The VWA domain-containing protein from Megasphaera elsdenii presents a chemically mixed site. Its largely helical surface sets methionine and aromatic side chains beside histidines and acidic residues, so a binder has to cover nonpolar surface without stranding the polar groups around it. The binder here is a nanobody, numbered sequentially along its chain rather than by an antibody scheme. All structures and effects come from computational prediction, not measurement.

Target sequence: MMKENNIKIIFDLSGSMNELGRRAVLRTYFAAIHKQYPDIQFWGWNKTVFPVLKVKDIVARDIVSGEALVKFLGQGKNGGVFLLVSDGIWEKGIAEDIFTAARKKILSVQIGAYAKNLMLSEAAGNSKKVWEIEDLSMLLHHLLNGMEVDCD

Starting nanobody: QVQLQESGGGLVQAGGSLRVSCAASGRSVSSYNMAWFRQAPGKEREFLAAMSRRGGTFYGDSVRGRFTISRDYAKNSVDLQLDGLRPEDTAVYYCAASSSLFFNIDDTSGFYWGQGTQVTVSS

Structure prediction before any mutation:
Amino acid sequence: MMKENNIKIIFDLSGSMNELGRRAVLRTYFAAIHKQYPDIQFWGWNKTVFPVLKVKDIVARDIVSGEALVKFLGQGKNGGVFLLVSDGIWEKGIAEDIFTAARKKILSVQIGAYAKNLMLSEAAGNSKKVWEIEDLSMLLHHLLNGMEVDCD
Amino acid sequence: QVQLQESGGGLVQAGGSLRVSCAASGRSVSSYNMAWFRQAPGKEREFLAAMSRRGGTFYGDSVRGRFTISRDYAKNSVDLQLDGLRPEDTAVYYCAASSSLFFNIDDTSGFYWGQGTQVTVSS
């Protein structure tokens, strides 16, 4: 059974995340999840990786740094899981590094109306599974109750 | 608002299969997060399966690999295929719907519910 403090939700907060209401959706999910699961960690990602503690911290700007995220993911402990929430608009080549740095404990969560997102799929590794943000509540429920998520 | 009607329950022998269906009226099933629960006499209601409005599927551990949730847009229904049935699967099976952005199966106070369909599995 996964404990809340072993779950890290990473919001892509690059400039493209200001489009199509994405920032408002992230703020809504943050508020709901933080209220129900106060020990789940939230992080923002653009040029750096930084904690998100309040709705006002969800500010999208700049571009993402793959190096910054890979460094952050490399600090994780065994038994934890990362949920990467993004529109998947990144430089080529970082998705595989993200999957490796997360030690295969990363779930890709898409926000936006794309039919397929190759970068998020590549970051999910062999499964290629990209979840929709609408799945986030059920993903968290399954993780916290020790239910199976993302079988190969 | 949305009204749900389950069908397809009945009596089946252990090892058998049934398909239960949840037909929606008033609104499209694609507008809701949909879930199946069951409740046996004297037991708490148990989560079985869910389909988010974006098509993501989730299963309770007790039924994973045996039950399959699917959506039929032509019939405006969400179906649950019950395979490998056992006597302990005997229960009333309920369909539920939620329009909430945060689909919390542990707090169903805002859910729309069907009336249930009885599934009985004999040994």

Each mutant is compared with the reference, the best design up to that point.

The first edit is L101I, in the nanobody's CDR3, where leucine lies against target T28 and Y29 and hydrogen-bonds to Y29 through its backbone. Relative to the starting design, L101I is predicted to favor complex formation, and the mutant becomes the reference. Isoleucine keeps the bond and the packing against Y29. No new contact explains the gain, though β-branching may steady the loop.

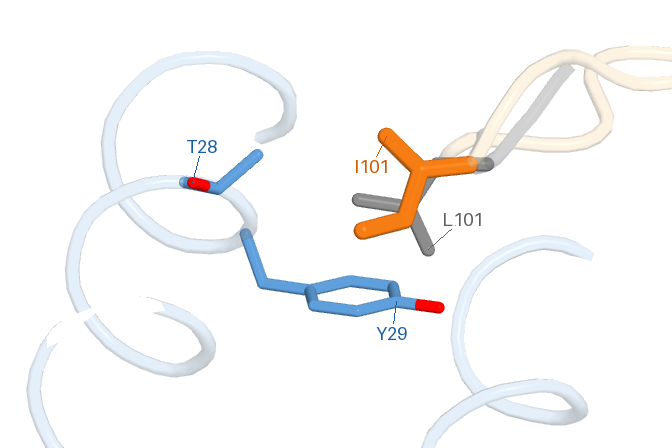
L101I beside target T28 and Y29, with the old side chain in gray, the new one in orange and target residues in blue. Only one of the repeated predictions is pictured each time, with dashes for its possible hydrogen bonds; the text follows the consensus of the predictions, so the two can differ.

N104G removes a CDR3 side chain at a position that hydrogen-bonds to target Q36. The likely effect is that binding gets much weaker, so asparagine stays. The mutant cannot be placed reliably on the target. Losing the amide and loosening the backbone could both contribute.

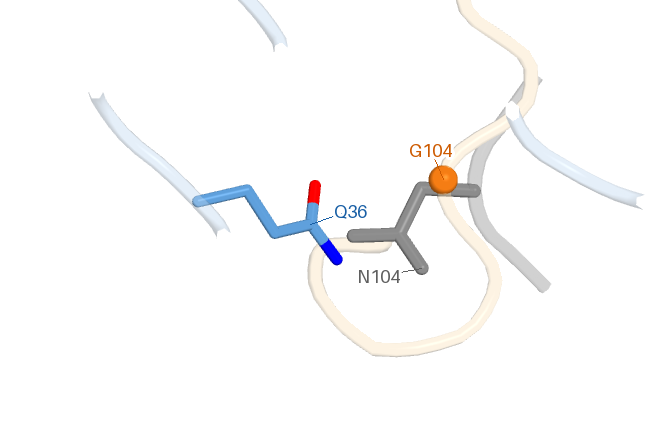
N104G with target Q36.

S52T adds a methyl group to a CDR2 serine that hydrogen-bonds to target D135. The edit is predicted to be strongly affinity-enhancing and is carried forward. Threonine keeps the bond and also rests against target E134, so it probably fills spare room while preserving a hydroxyl suited to the carboxylate.

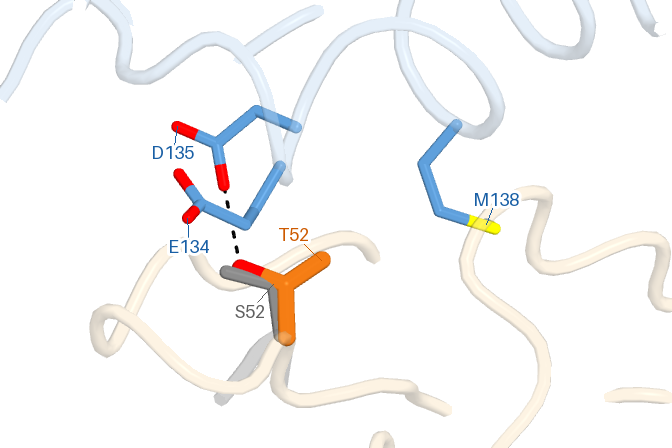
S52T with target E134, D135 and M138.

F102I replaces a CDR3 ring that touches target A32, I33, Q36 and S137. In the model, it leaves complex formation essentially unaffected and is not kept. Isoleucine contacts Y29 and A32 instead, which suggests that the phenyl ring is not essential.

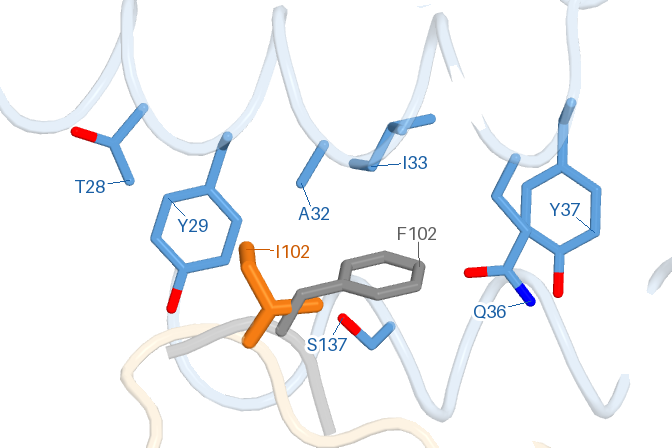
F102I among target T28, Y29, A32, I33, Q36, Y37 and S137.

Y59L changes a CDR2 residue whose backbone hydrogen-bonds to target H142. Binding is expected to get neither stronger nor weaker, and tyrosine stays. Leucine makes the same bond, as suits an interaction that belongs to the main chain.

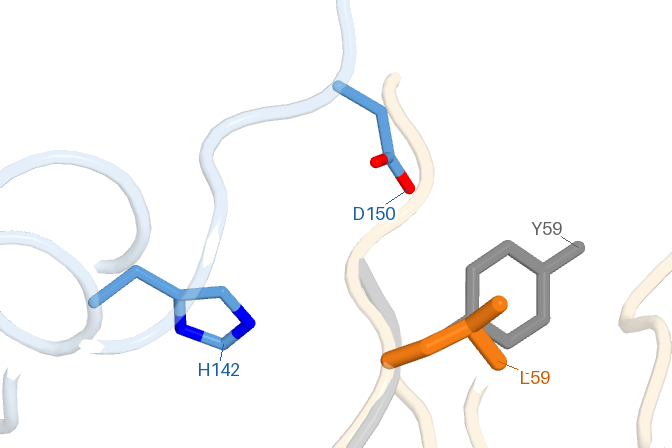
Y59L with target H142 and D150.

T57S trims a CDR2 threonine that has no persistent contact with the target. The prediction is affinity-neutral, and the reference stands. Serine only grazes target D150, so the position appears peripheral.

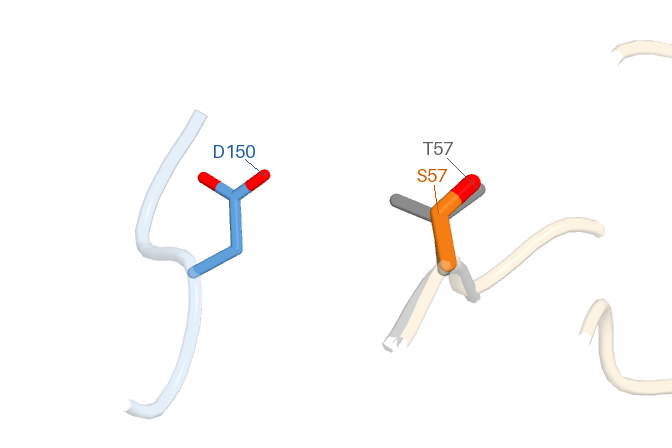
T57S with target D150.

F102H puts a smaller, polar ring in place of the phenylalanine against target A32, I33, Q36 and S137. Relative to the reference, it is predicted to favor complex formation, and it joins L101I and S52T. Histidine still lies against A32 and S137 and now hydrogen-bonds to Q36 and S137. Imidazole probably suits this partly polar patch because it offers bonds that neither the phenylalanine nor the isoleucine side chain can make.

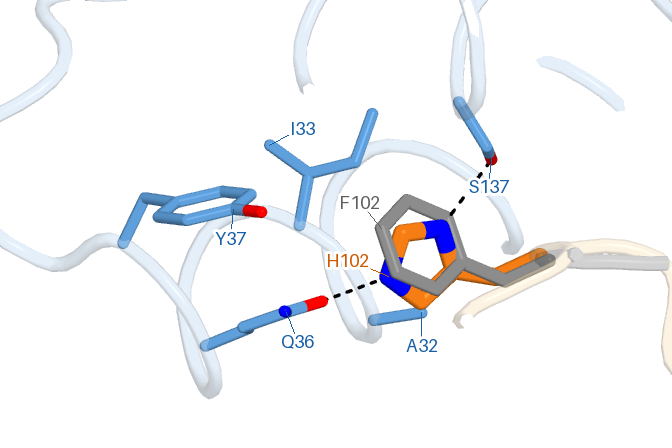
F102H among target A32, I33, Q36, Y37 and S137.

Y59F removes the hydroxyl from the tyrosine whose backbone bonds to target H142. The likely effect on binding is negligible, and the edit is left out. The bond persists, as with leucine, so neither the hydroxyl nor the ring seems necessary.

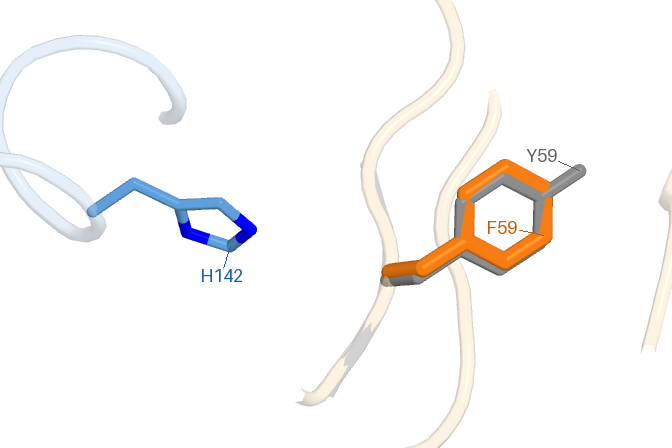
Y59F with target H142.

F103T shrinks a CDR3 residue that covers target M138 with its ring and bonds to S137 through its backbone. It is predicted to be strongly affinity-reducing, and phenylalanine stays. Threonine keeps the backbone bond but loses M138, and added packing between nanobody N104 and target Q36 does not compensate. Aromatic rings pair well with methionine, and that pairing is probably what is missed.

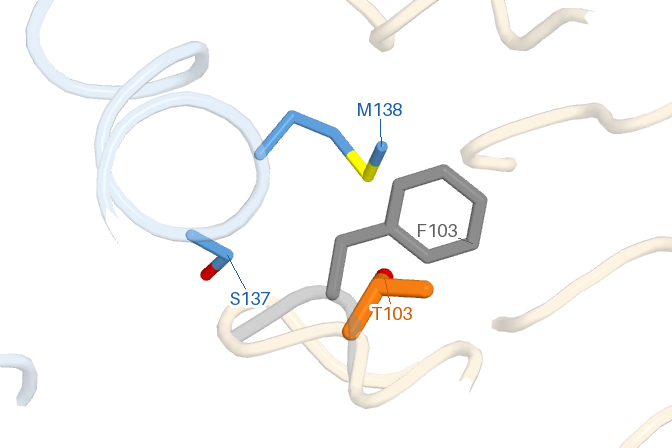
F103T with target S137 and M138.

T52S restores the original serine where threonine touches target E134 and bonds to D135. The model has it strongly disfavoring complex formation, so threonine remains. Serine keeps the D135 bond but loses E134. Elsewhere, nanobody A50 loses target M138, F58 loses target L139, and F103 loses its backbone bond to target S137, although nanobody D106 gains a bond to target H141. The methyl group may therefore help seat the wider interface.

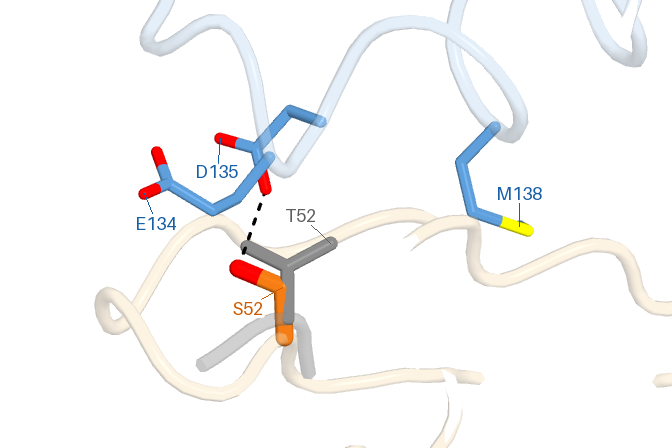
T52S with target E134, D135 and M138.

R54L removes the charge from a CDR2 arginine that lies along target E132 and E134 and forms a salt bridge with E132. The likely effect is that binding gets weaker, and arginine stays. Leucine touches both glutamates but cannot pair with their charge, which plausibly explains the decline. It comes despite a new contact from nanobody R53 to target E134 and a salt bridge from nanobody R64 to target D150.

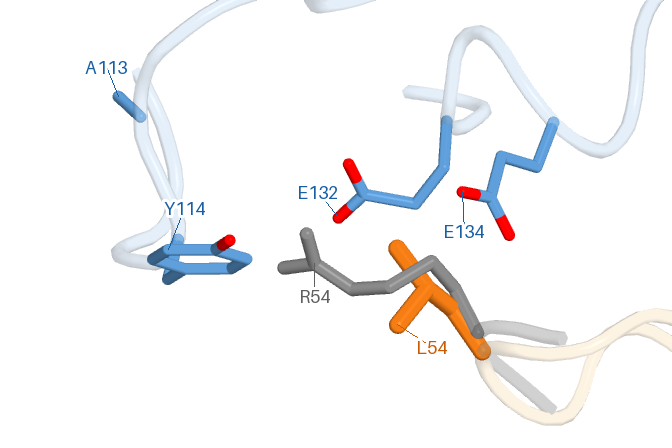
R54L with target A113, Y114, E132 and E134.

F103S puts a small polar side chain where phenylalanine covers target M138 and bonds through its backbone to S137. The predicted effect is strongly affinity-reducing, and the reference is unchanged. The model finds no dependable arrangement for this complex. As with threonine, the probable cause is too little nonpolar surface to cover M138.

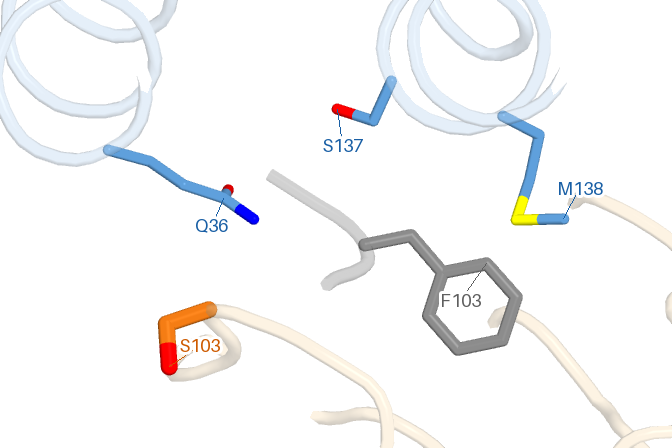
F103S laid onto the reference's pose, with target Q36, S137 and M138.

F58L alters a CDR2 ring that, in the reference, contacts target W131, D135, M138, L139 and H142. It is predicted to disfavor complex formation sharply and is not kept. The mutant's position on the target is too uncertain to read contacts from. Leucine is also hydrophobic, so the size and flat face of the ring probably matter.

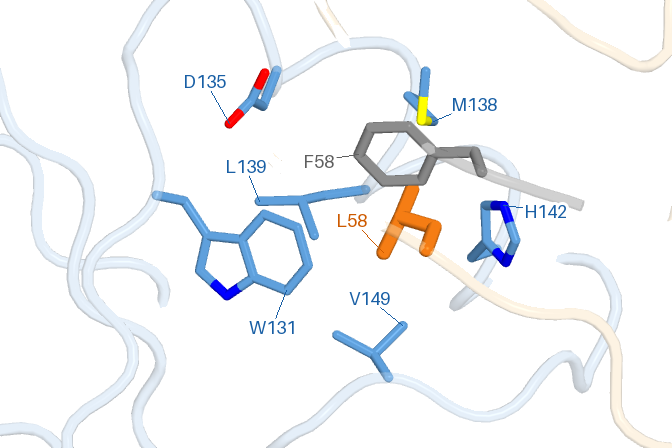
F58L among target W131, D135, M138, L139, H142 and V149.

I101F enlarges the CDR3 isoleucine, which in the current reference touches both target T28 and Y29 and keeps its backbone bond to Y29. Binding is expected to stay about the same, and isoleucine remains. Phenylalanine makes the same contacts, so the extra bulk appears to be tolerated without adding anything.

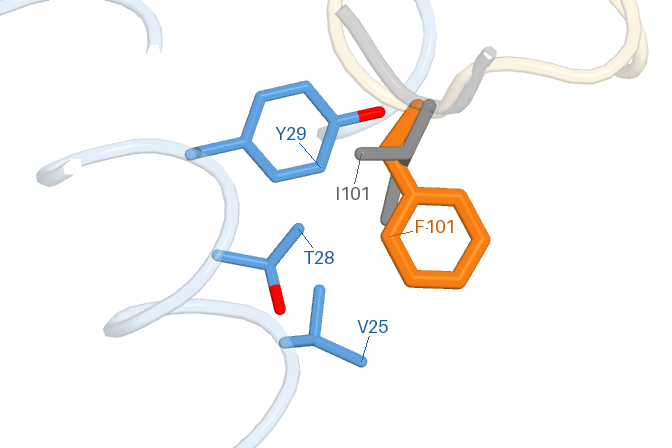
I101F with target V25, T28 and Y29.

R54Y offers an aromatic ring and a hydroxyl in place of the arginine that contacts target E132 and E134 and pairs with the charge of E132. It is predicted to be strongly affinity-reducing, so arginine stays. Like leucine, tyrosine touches both glutamates without a salt bridge, again pointing to the value of positive charge. The contacts do not explain why it fares worse than leucine.

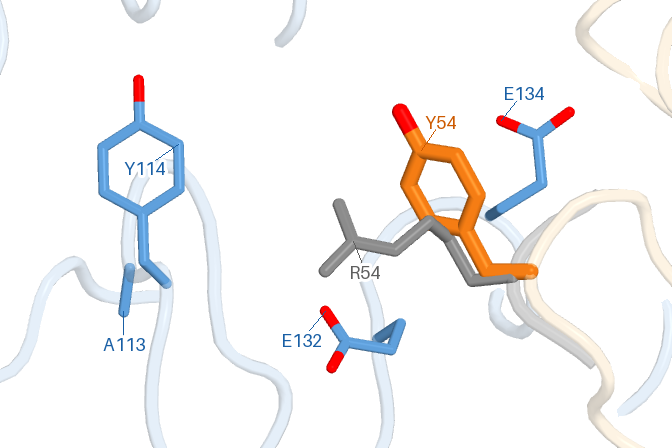
R54Y with target A113, Y114, E132 and E134.

F103P places proline where phenylalanine covers target M138 and bonds through its backbone to S137. In the model, it disfavors complex formation and is not kept. Proline only brushes S137, losing both that bond and M138, while nanobody D106 gains a bond to target H141. Uncovering M138 is again a plausible cause, though the contacts do not clearly explain why the penalty is milder than for threonine or serine.

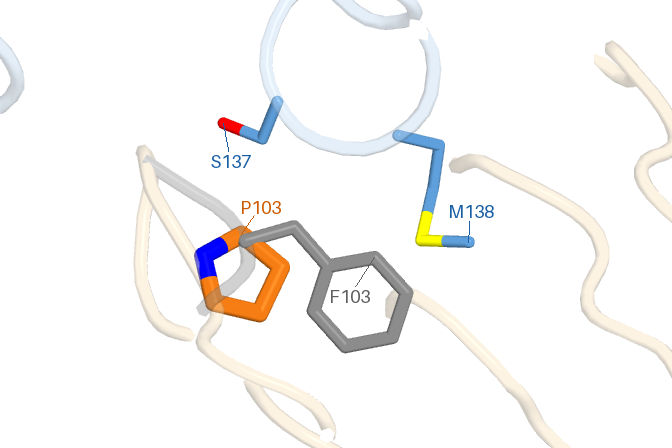
F103P with target S137 and M138.

The best design overall is S52T/L101I/F102H. Its interface is modelled with confidence, and it is predicted to bind much better than the starting nanobody.

Final nanobody: QVQLQESGGGLVQAGGSLRVSCAASGRSVSSYNMAWFRQAPGKEREFLAAMTRRGGTFYGDSVRGRFTISRDYAKNSVDLQLDGLRPEDTAVYYCAASSSIHFNIDDTSGFYWGQGTQVTVSS

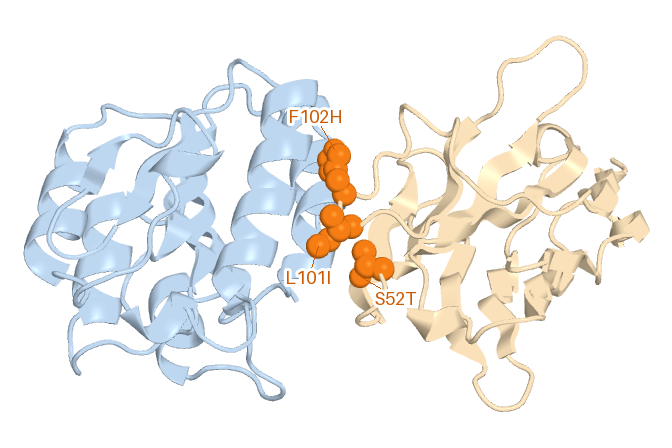
The whole final complex, with the target in pale blue, the nanobody in pale orange and the side chains that differ from the start as orange spheres.

The predictions favor a binder that covers target M138 and its neighbors with aromatic rings at nanobody positions 58 and 103. Nanobody F47, A50 and I105 also touch M138, but were not varied. Around this core, the predictions favor matched polar groups: threonine at 52 for target E134 and D135, arginine at 54 for target E132, histidine at 102 for target Q36 and S137, and asparagine at 104 for Q36.

Position 101 takes isoleucine or phenylalanine against target Y29. Position 59 bonds through its backbone and accepts leucine or phenylalanine as readily as tyrosine, while 57 tolerates serine. The edits the predictions warn against are shrinking either core ring, removing the charge at 54, dropping the methyl group at 52 and placing glycine at 104.